# Fitting a helical minibinder to spore protease YyaC

The site considered here on spore protease YyaC poses a mixed chemical problem. Its helices display lysines and arginines alongside tyrosine, methionine and leucine. Charged tips need water or a polar partner, while rings and hydrocarbon chains tend to favor burial, and a binder must accommodate both within a small area.

Target sequence: MLLRPQVLHECINTECESALKAFSDILYMIIKKGIINGYKSIVFVCIGTDRSTGDSLGPLVGYKIGKLKMKNIHVHGDLDNPVHAKNIDETMKMIYEKYNKPFVVAIDACLGRMEHVGYINIGEGPIKPGSGVNKNLNPVGDMHITGIVNFGGFMDFLVLQNTRLSLVMKIADIISMGIRYVLRKMSTSSEVMSLFYDCE

Starting design, an 80-residue minibinder: HEEIIKALIRILEIIEAMIDYYYALYRYHDRKYNELQDQGNHGEESKYYERKAKKYHSITNALMELFLAVEDILQEAEAQ

Predicted complex (target, then binder):
Amino acid sequence: MLLRPQVLHECINTECESALKAFSDILYMIIKKGIINGYKSIVFVCIGTDRSTGDSLGPLVGYKIGKLKMKNIHVHGDLDNPVHAKNIDETMKMIYEKYNKPFVVAIDACLGRMEHVGYINIGEGPIKPGSGVNKNLNPVGDMHITGIVNFGGFMDFLVLQNTRLSLVMKIADIISMGIRYVLRKMSTSSEVMSLFYDCE
Amino acid sequence: HEEIIKALIRILEIIEAMIDYYYALYRYHDRKYNELQDQGNHGEESKYYERKAKKYHSITNALMELFLAVEDILQEAEAQ
């Protein structure tokens, strides 16, 4: 049996005191792997809208990280300019046309099992059909970050409307703080710092 | 200006080293706690490691928040 390579994936409980560091560590490993493998930019695609609390995770993260002013770091989707089912295909087409070798980090809310509400899924590979709030999306991202904002099953639209904002904000805070920590850590790393500065 | 940026970067490096130190302490004590739990030990030794793990985790989280506060200052300095 071939033991390597393994697909990196973690499911992180935001109620654990380790959540921020655990999230940051795996985010760092996955993005660093992508940059070393030849990606030339990092693009965060924050999926969702503020029409319901259950769908607002992506836009809240995009709002919280959108003020980053780092070379080759781009954010799409926030509270004012959301990325959602109706425009995501066009948005992704524009991203691949505009940016050179973008490493896409897809961020979205999802519904899950009751015992996993308040968890973050983070891993290599796109958001899979049925893992996001909109089950009909084409796969998006070179990696994914999803927050489990409520339990899922039938009647998901009603569940999204009854999702607690405080939970969504807690998840958004951990994701956004982890992103900021990782990007700054990478910008001072000799292995990948050239992404963040002009090469002359 | 350039010296201010260099000083802030060095401060971030120091904070990161402290984060790594306390996270390693957390992981050691958390591992010991889990080993004792697997053995059915829920007594004072198990509670000691649980308490230490929580302590070192809280320190790690506080240092990560400090890192981000200093990083905000660095971003402002870089924008000038």

The binder meets the target with two helices. Each round makes one substitution in the best design so far and is compared with that design. All structures and changes in binding described here are computational predictions, and none has been checked by experiment.

## Round 1: E13Q

Glu13, on the binder's first helix, has no steady contact with the target. When it becomes glutamine, predicted affinity increases, and E13Q is carried forward.

Gln13 only grazes target Thr188. So light a contact explains little, and the benefit may instead come from removing a negative charge at the edge of the interface.

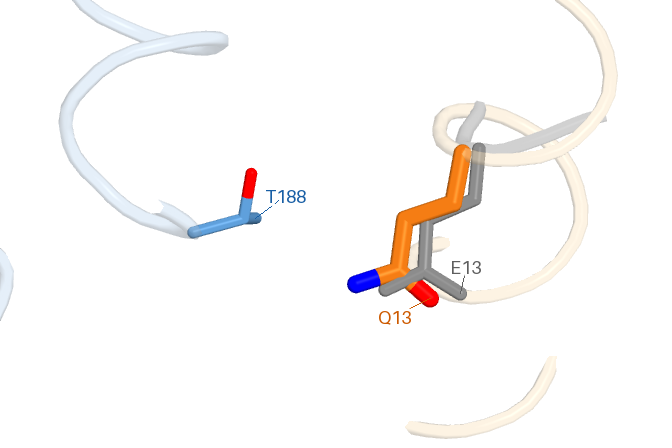
E13Q beside target Thr188, with the old side chain in gray, the new one in orange and the target in blue. Dashes in these pictures mark polar contacts in a single prediction; the text follows the consensus of the predictions, so the two can differ.

## Round 2: F67A

Phe67, on the binder's second helix, rests against target Tyr181 and Arg184. With alanine in its place, the design is expected to be a far weaker binder, so Phe67 stays.

The variant cannot be placed reliably on the target. Alanine leaves only a methyl group where the ring was, which probably removes important packing surface.

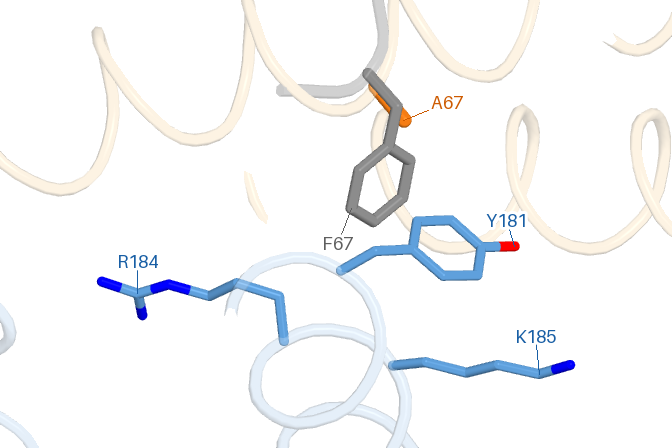
F67A with target Tyr181, Arg184 and Lys185.

## Round 3: Q13M

Methionine replaces the binder's Gln13, which brushes target Thr188. Predicted affinity is essentially unchanged, and glutamine is retained.

Met13 packs more fully against Thr188 without any evident reward. That these neutral side chains fare alike fits the idea that losing the charge matters more here than adding contact.

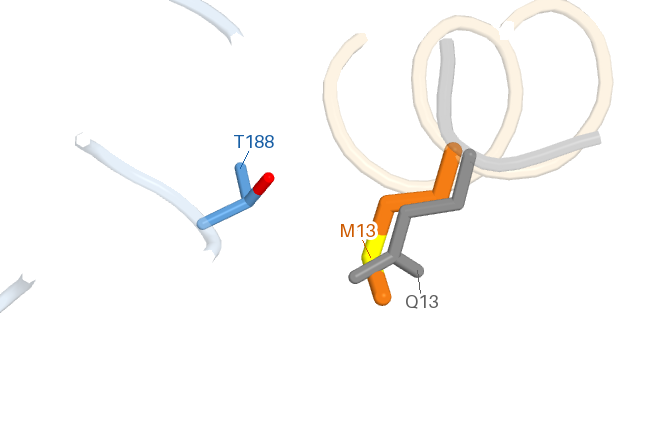
Q13M next to target Thr188.

## Round 4: D72N

Asp72, on the binder's second helix, forms a salt bridge with target Arg180. Changing it to asparagine, its neutral counterpart, leaves predicted affinity about level, so Asp72 remains.

Asn72 hydrogen-bonds to Arg180, and binder His57 gains a hydrogen bond to target Glu17. These may offset the lost ion pair, or the charge may contribute little in the first place.

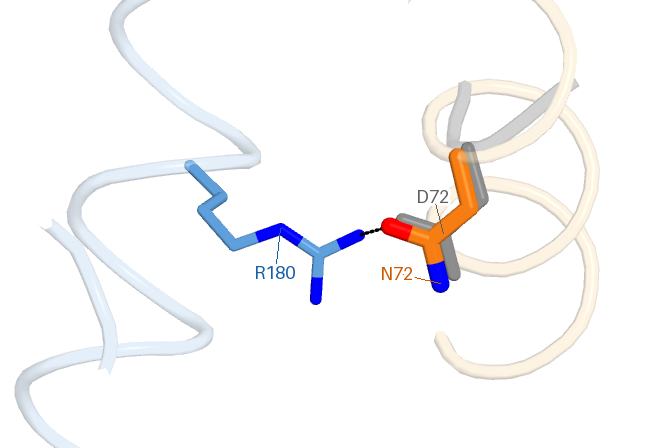
D72N alongside target Arg180.

## Round 5: D20K

This substitution reverses the charge of Asp20, a residue on the binder's first helix that lightly touches target Lys21. The result is expected to be a stronger binder and becomes the best design so far.

Lys20 has no lasting target contact, although binder Glu16 gains a hydrogen bond to target Tyr181. The effect is probably indirect. Positions 16 and 20 lie about one helical turn apart, so lysine could steady Glu16 where aspartate would repel it.

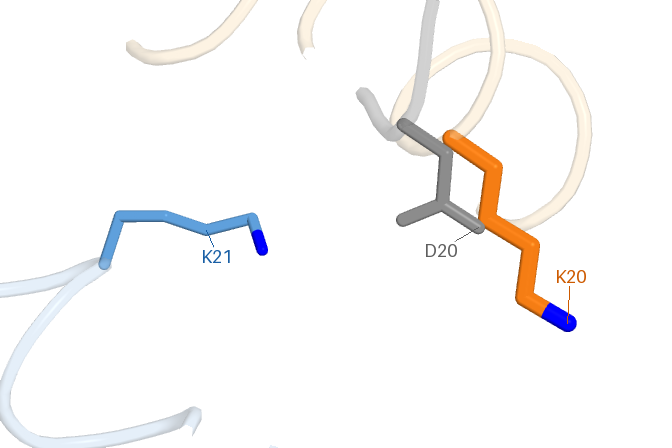
D20K with target Lys21.

## Round 6: M64L

On the binder's second helix, Met64 lies against target Leu20, Lys21 and Tyr181. Predicted affinity decreases when leucine takes over, and methionine is kept.

Leu64 still meets Lys21 and Tyr181 but no longer reaches Leu20. Both side chains are hydrophobic, so the difference likely lies in methionine's longer, more flexible chain.

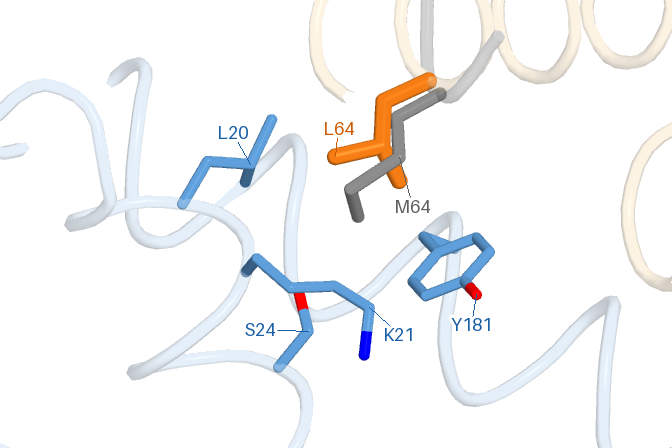
M64L among target Leu20, Lys21, Ser24 and Tyr181.

## Round 7: L68F

Binder Leu68, one turn further along, packs against target Met177, Arg180 and Tyr181, and its backbone hydrogen-bonds to Arg180. With phenylalanine here, predicted affinity decreases sharply, and the substitution is dropped.

No dependable bound arrangement emerges. A plausible reading is that the rigid ring is too large for the space leucine occupies.

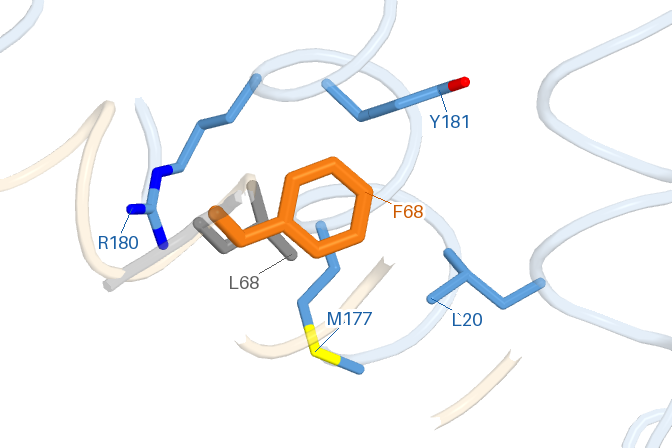
L68F laid onto the earlier design's pose, with target Leu20, Met177, Arg180 and Tyr181.

## Round 8: F67L

Leucine replaces binder Phe67, which in the best design so far contacts target Tyr181, Arg184 and Lys185. A much weaker binder is expected, so phenylalanine stays.

As with alanine, the binding geometry is uncertain. Hydrophobic character alone seems insufficient, and the broad, flat ring may be needed to span the tyrosine and the neighboring basic side chains.

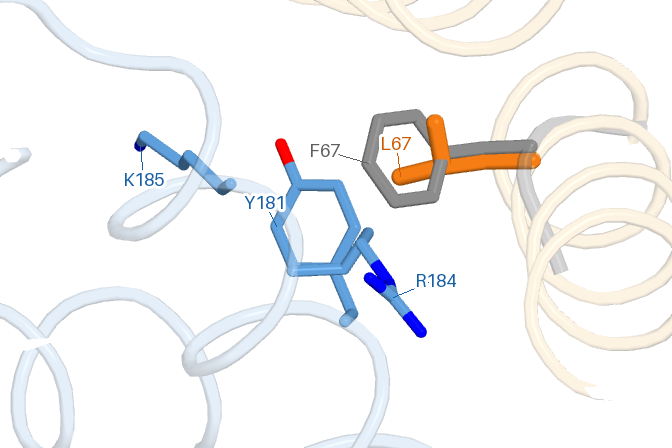
F67L superimposed on the earlier design's pose, with target Tyr181, Arg184 and Lys185.

## Round 9: E71F

Glu71, on the binder's second helix, makes salt bridges with target Arg180 and Arg184 and also packs against the latter. Substituting phenylalanine brings a large decrease in predicted affinity, and the change is not kept.

There is no trustworthy model of the new contacts. A bulky nonpolar ring may crowd the arginines while offering their charged tips no hydrogen-bond partner, though this substitution alone cannot separate size from charge.

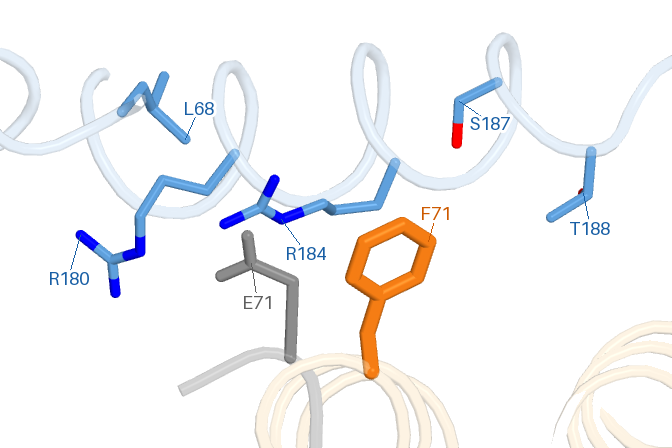
E71F with the target's Leu68, Arg180, Arg184, Ser187 and Thr188.

## Round 10: L12D

Leu12, on the binder's first helix, leans on target Arg184. The aspartate variant is expected to be a far weaker binder, so Leu12 is retained.

The complex has no well-defined predicted arrangement. An acid near arginine can look attractive, but arginine also has a hydrocarbon stem that leucine can cover. Aspartate probably sacrifices such packing and is costly to take out of water.

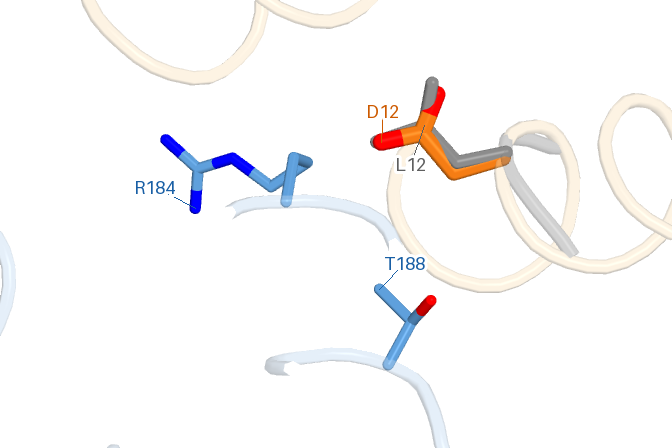
L12D laid onto the earlier design's pose, with target Arg184 and Thr188.

## Round 11: Y23M

Binder Tyr23, on the first helix, lies against target Lys21. On changing it to methionine, predicted affinity decreases greatly, and tyrosine stays.

Met23 still packs against Lys21, so the contacts do not explain the loss. An aromatic face may support the lysine chain better than a flexible side chain can.

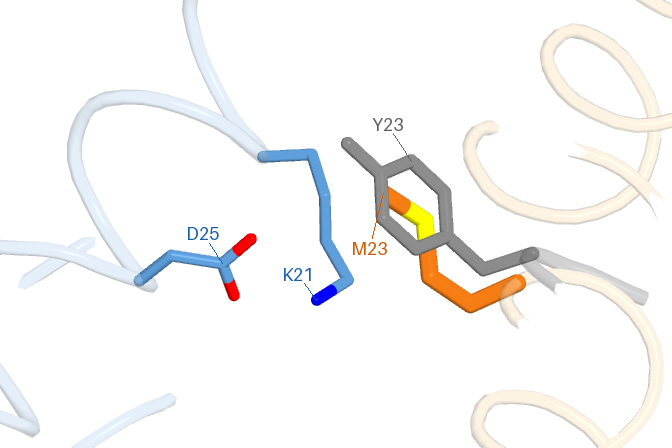
Y23M with target Lys21 and Asp25.

## Round 12: L68V

Valine replaces binder Leu68, which sits against target Met177, Arg180 and Tyr181. Predicted affinity decreases steeply, and leucine remains.

Val68 keeps Met177 and Tyr181 but loses both the packing and the backbone hydrogen bond with Arg180. Binder Glu65 picks up target Met177, while binder Ile9 and Gln13 lose their contacts with target Thr188, suggesting that the binder shifts. With phenylalanine apparently too large and valine too short, this position seems to demand a close fit.

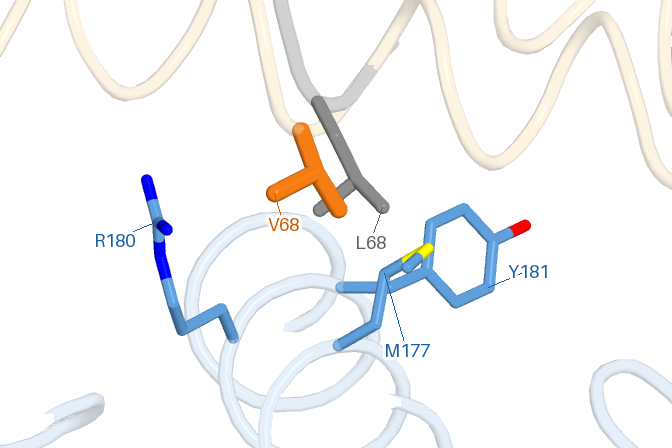
L68V with target Met177, Arg180 and Tyr181.

## Round 13: I19F

Ile19, on the binder's first helix, contacts target Tyr181. Phenylalanine here is expected to give a much weaker binder and is set aside.

The variant finds no convincing placement on the target. Aromatic rings can pack well together, but there may be too little room beside Tyr181, which binder Met64, Phe67 and Leu68 also touch.

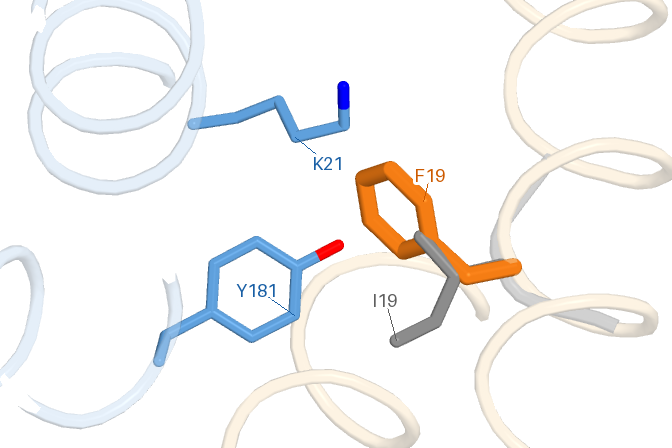
I19F superimposed on the earlier design's pose, with target Lys21 and Tyr181.

## Round 14: H57I

His57, on the binder's second helix, packs against target Glu17 and Ser18, where a loop meets a helix. With isoleucine, predicted affinity increases substantially, and H57I joins the best design so far.

Ile57 touches the same residues, so the gain is not explained by a new partner. A compact aliphatic side chain may fit more snugly and shed water more easily than histidine's polar ring.

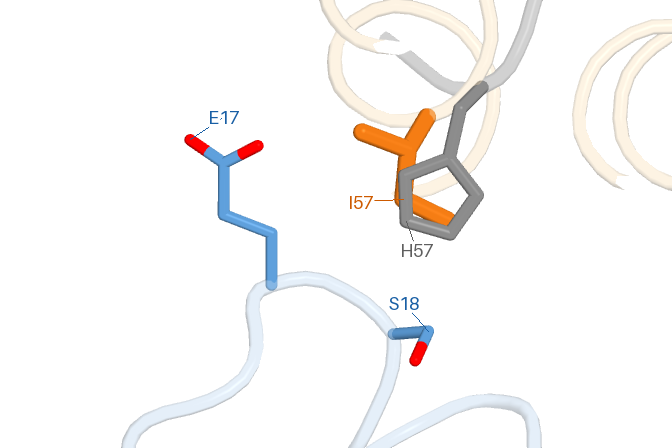
H57I beside target Glu17 and Ser18.

## Round 15: E71S

Serine replaces binder Glu71, the salt-bridge partner of target Arg180 and Arg184. This design is expected to be a stronger binder, and E71S is carried forward.

Ser71 hydrogen-bonds to Arg184 and packs against it. Binder Leu68 loses its backbone hydrogen bond to Arg180, but binder Gln75 now reaches a target loop, hydrogen-bonding to the backbone of Lys67 and Lys69 and resting against Lys69. A small polar residue may let the helix settle toward that loop, more than repaying the lost salt bridges.

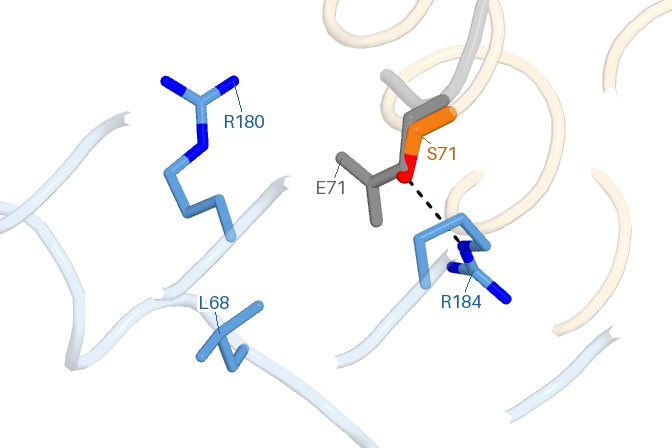
E71S with the target's Leu68, Arg180 and Arg184.

## Round 16: S71P

Binder Ser71, with its hydrogen bond to target Arg184, becomes proline. Predicted affinity decreases by a wide margin, so serine is kept.

Pro71 only skims Arg184, and the interface rearranges. Binder Leu12 gains contact with target Thr188, and the backbones of binder Phe67 and Leu68 hydrogen-bond to Arg184. However, binder Asp72 loses its salt bridge to Arg180, Leu74 its packing against Arg184, and Gln75 its hydrogen bond to target Lys67. Proline lacks a backbone amide hydrogen and probably distorts the helix.

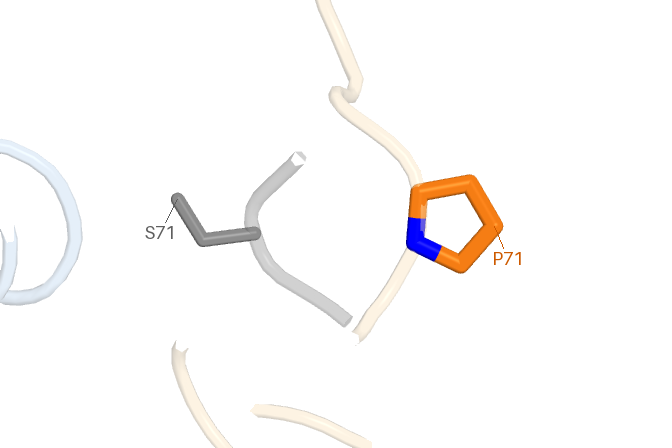
S71P with the old binder laid onto the new pose and no target residue close enough to be drawn.

## Round 17: I57F

Phenylalanine replaces binder Ile57, which sits against target Glu17 and Ser18. The variant is expected to be a far weaker binder, and isoleucine stays.

Phe57 keeps those neighbors, but distant binder Gln75 loses its hydrogen bond and packing with target Lys69. The larger ring may tilt the helix. Histidine and phenylalanine both trail isoleucine, which suggests that shape matters here.

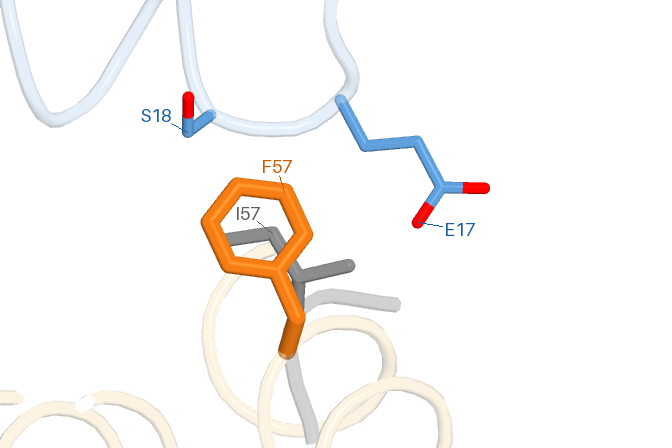
I57F next to target Glu17 and Ser18.

## Round 18: E16D

Glu16, on the binder's first helix, hydrogen-bonds to target Tyr181 and meets target Lys185 through packing and a salt bridge. Shortening it to aspartate makes no appreciable difference to predicted affinity, so glutamate remains.

Asp16 preserves all these interactions, perhaps because the flexible lysine adjusts to the shorter acid.

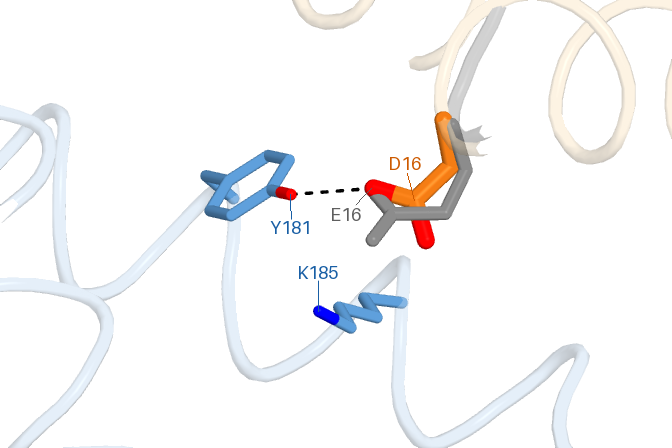
E16D with target Tyr181 and Lys185.

## The best design: E13Q, D20K, H57I and E71S

The best design overall comes from round 15 and is expected to be a far stronger binder than the start. Its interface is modelled with confidence.

Final sequence: HEEIIKALIRILQIIEAMIKYYYALYRYHDRKYNELQDQGNHGEESKYYERKAKKYISITNALMELFLAVSDILQEAEAQ

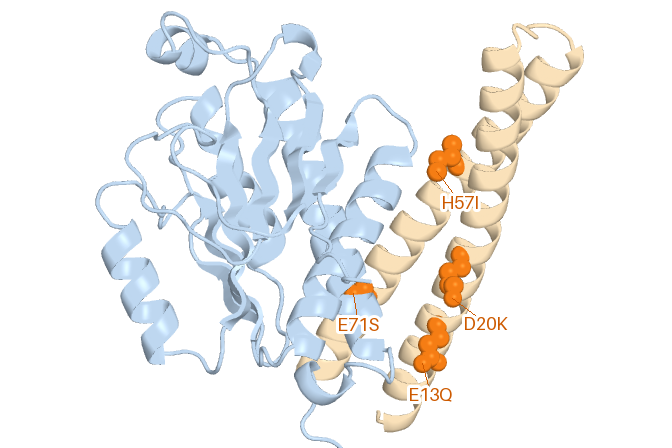
The whole final complex, with the target in pale blue, the binder in pale orange and the side chains that differ from the start as orange spheres.

## What this target wants from a binder

The predictions favor a closely fitted nonpolar core around target Tyr181 and the long side chains of Lys21, Arg180 and Arg184. On the binder, that means an aromatic ring at 67, leucine at 68 and 12, isoleucine at 19, methionine's reach at 64 and tyrosine at 23. Against target Glu17 and Ser18, position 57 does best with compact, aliphatic isoleucine.

Around this core, the predictions favor a small polar residue at binder position 71, which appears to let Gln75 reach the target loop. They also favor a neutral residue at 13 and lysine over aspartate at 20. Either acid serves at 16, and either aspartate or asparagine at 72.

The changes to avoid, according to these predictions, are trimming or reshaping the core side chains, putting phenylalanine at 19, 57, 68 or 71, placing an acid at 12, and interrupting the second helix with proline. Although the site is rich in positive charge, its predicted preferences appear to depend more on fit than on giving every basic residue an acidic partner.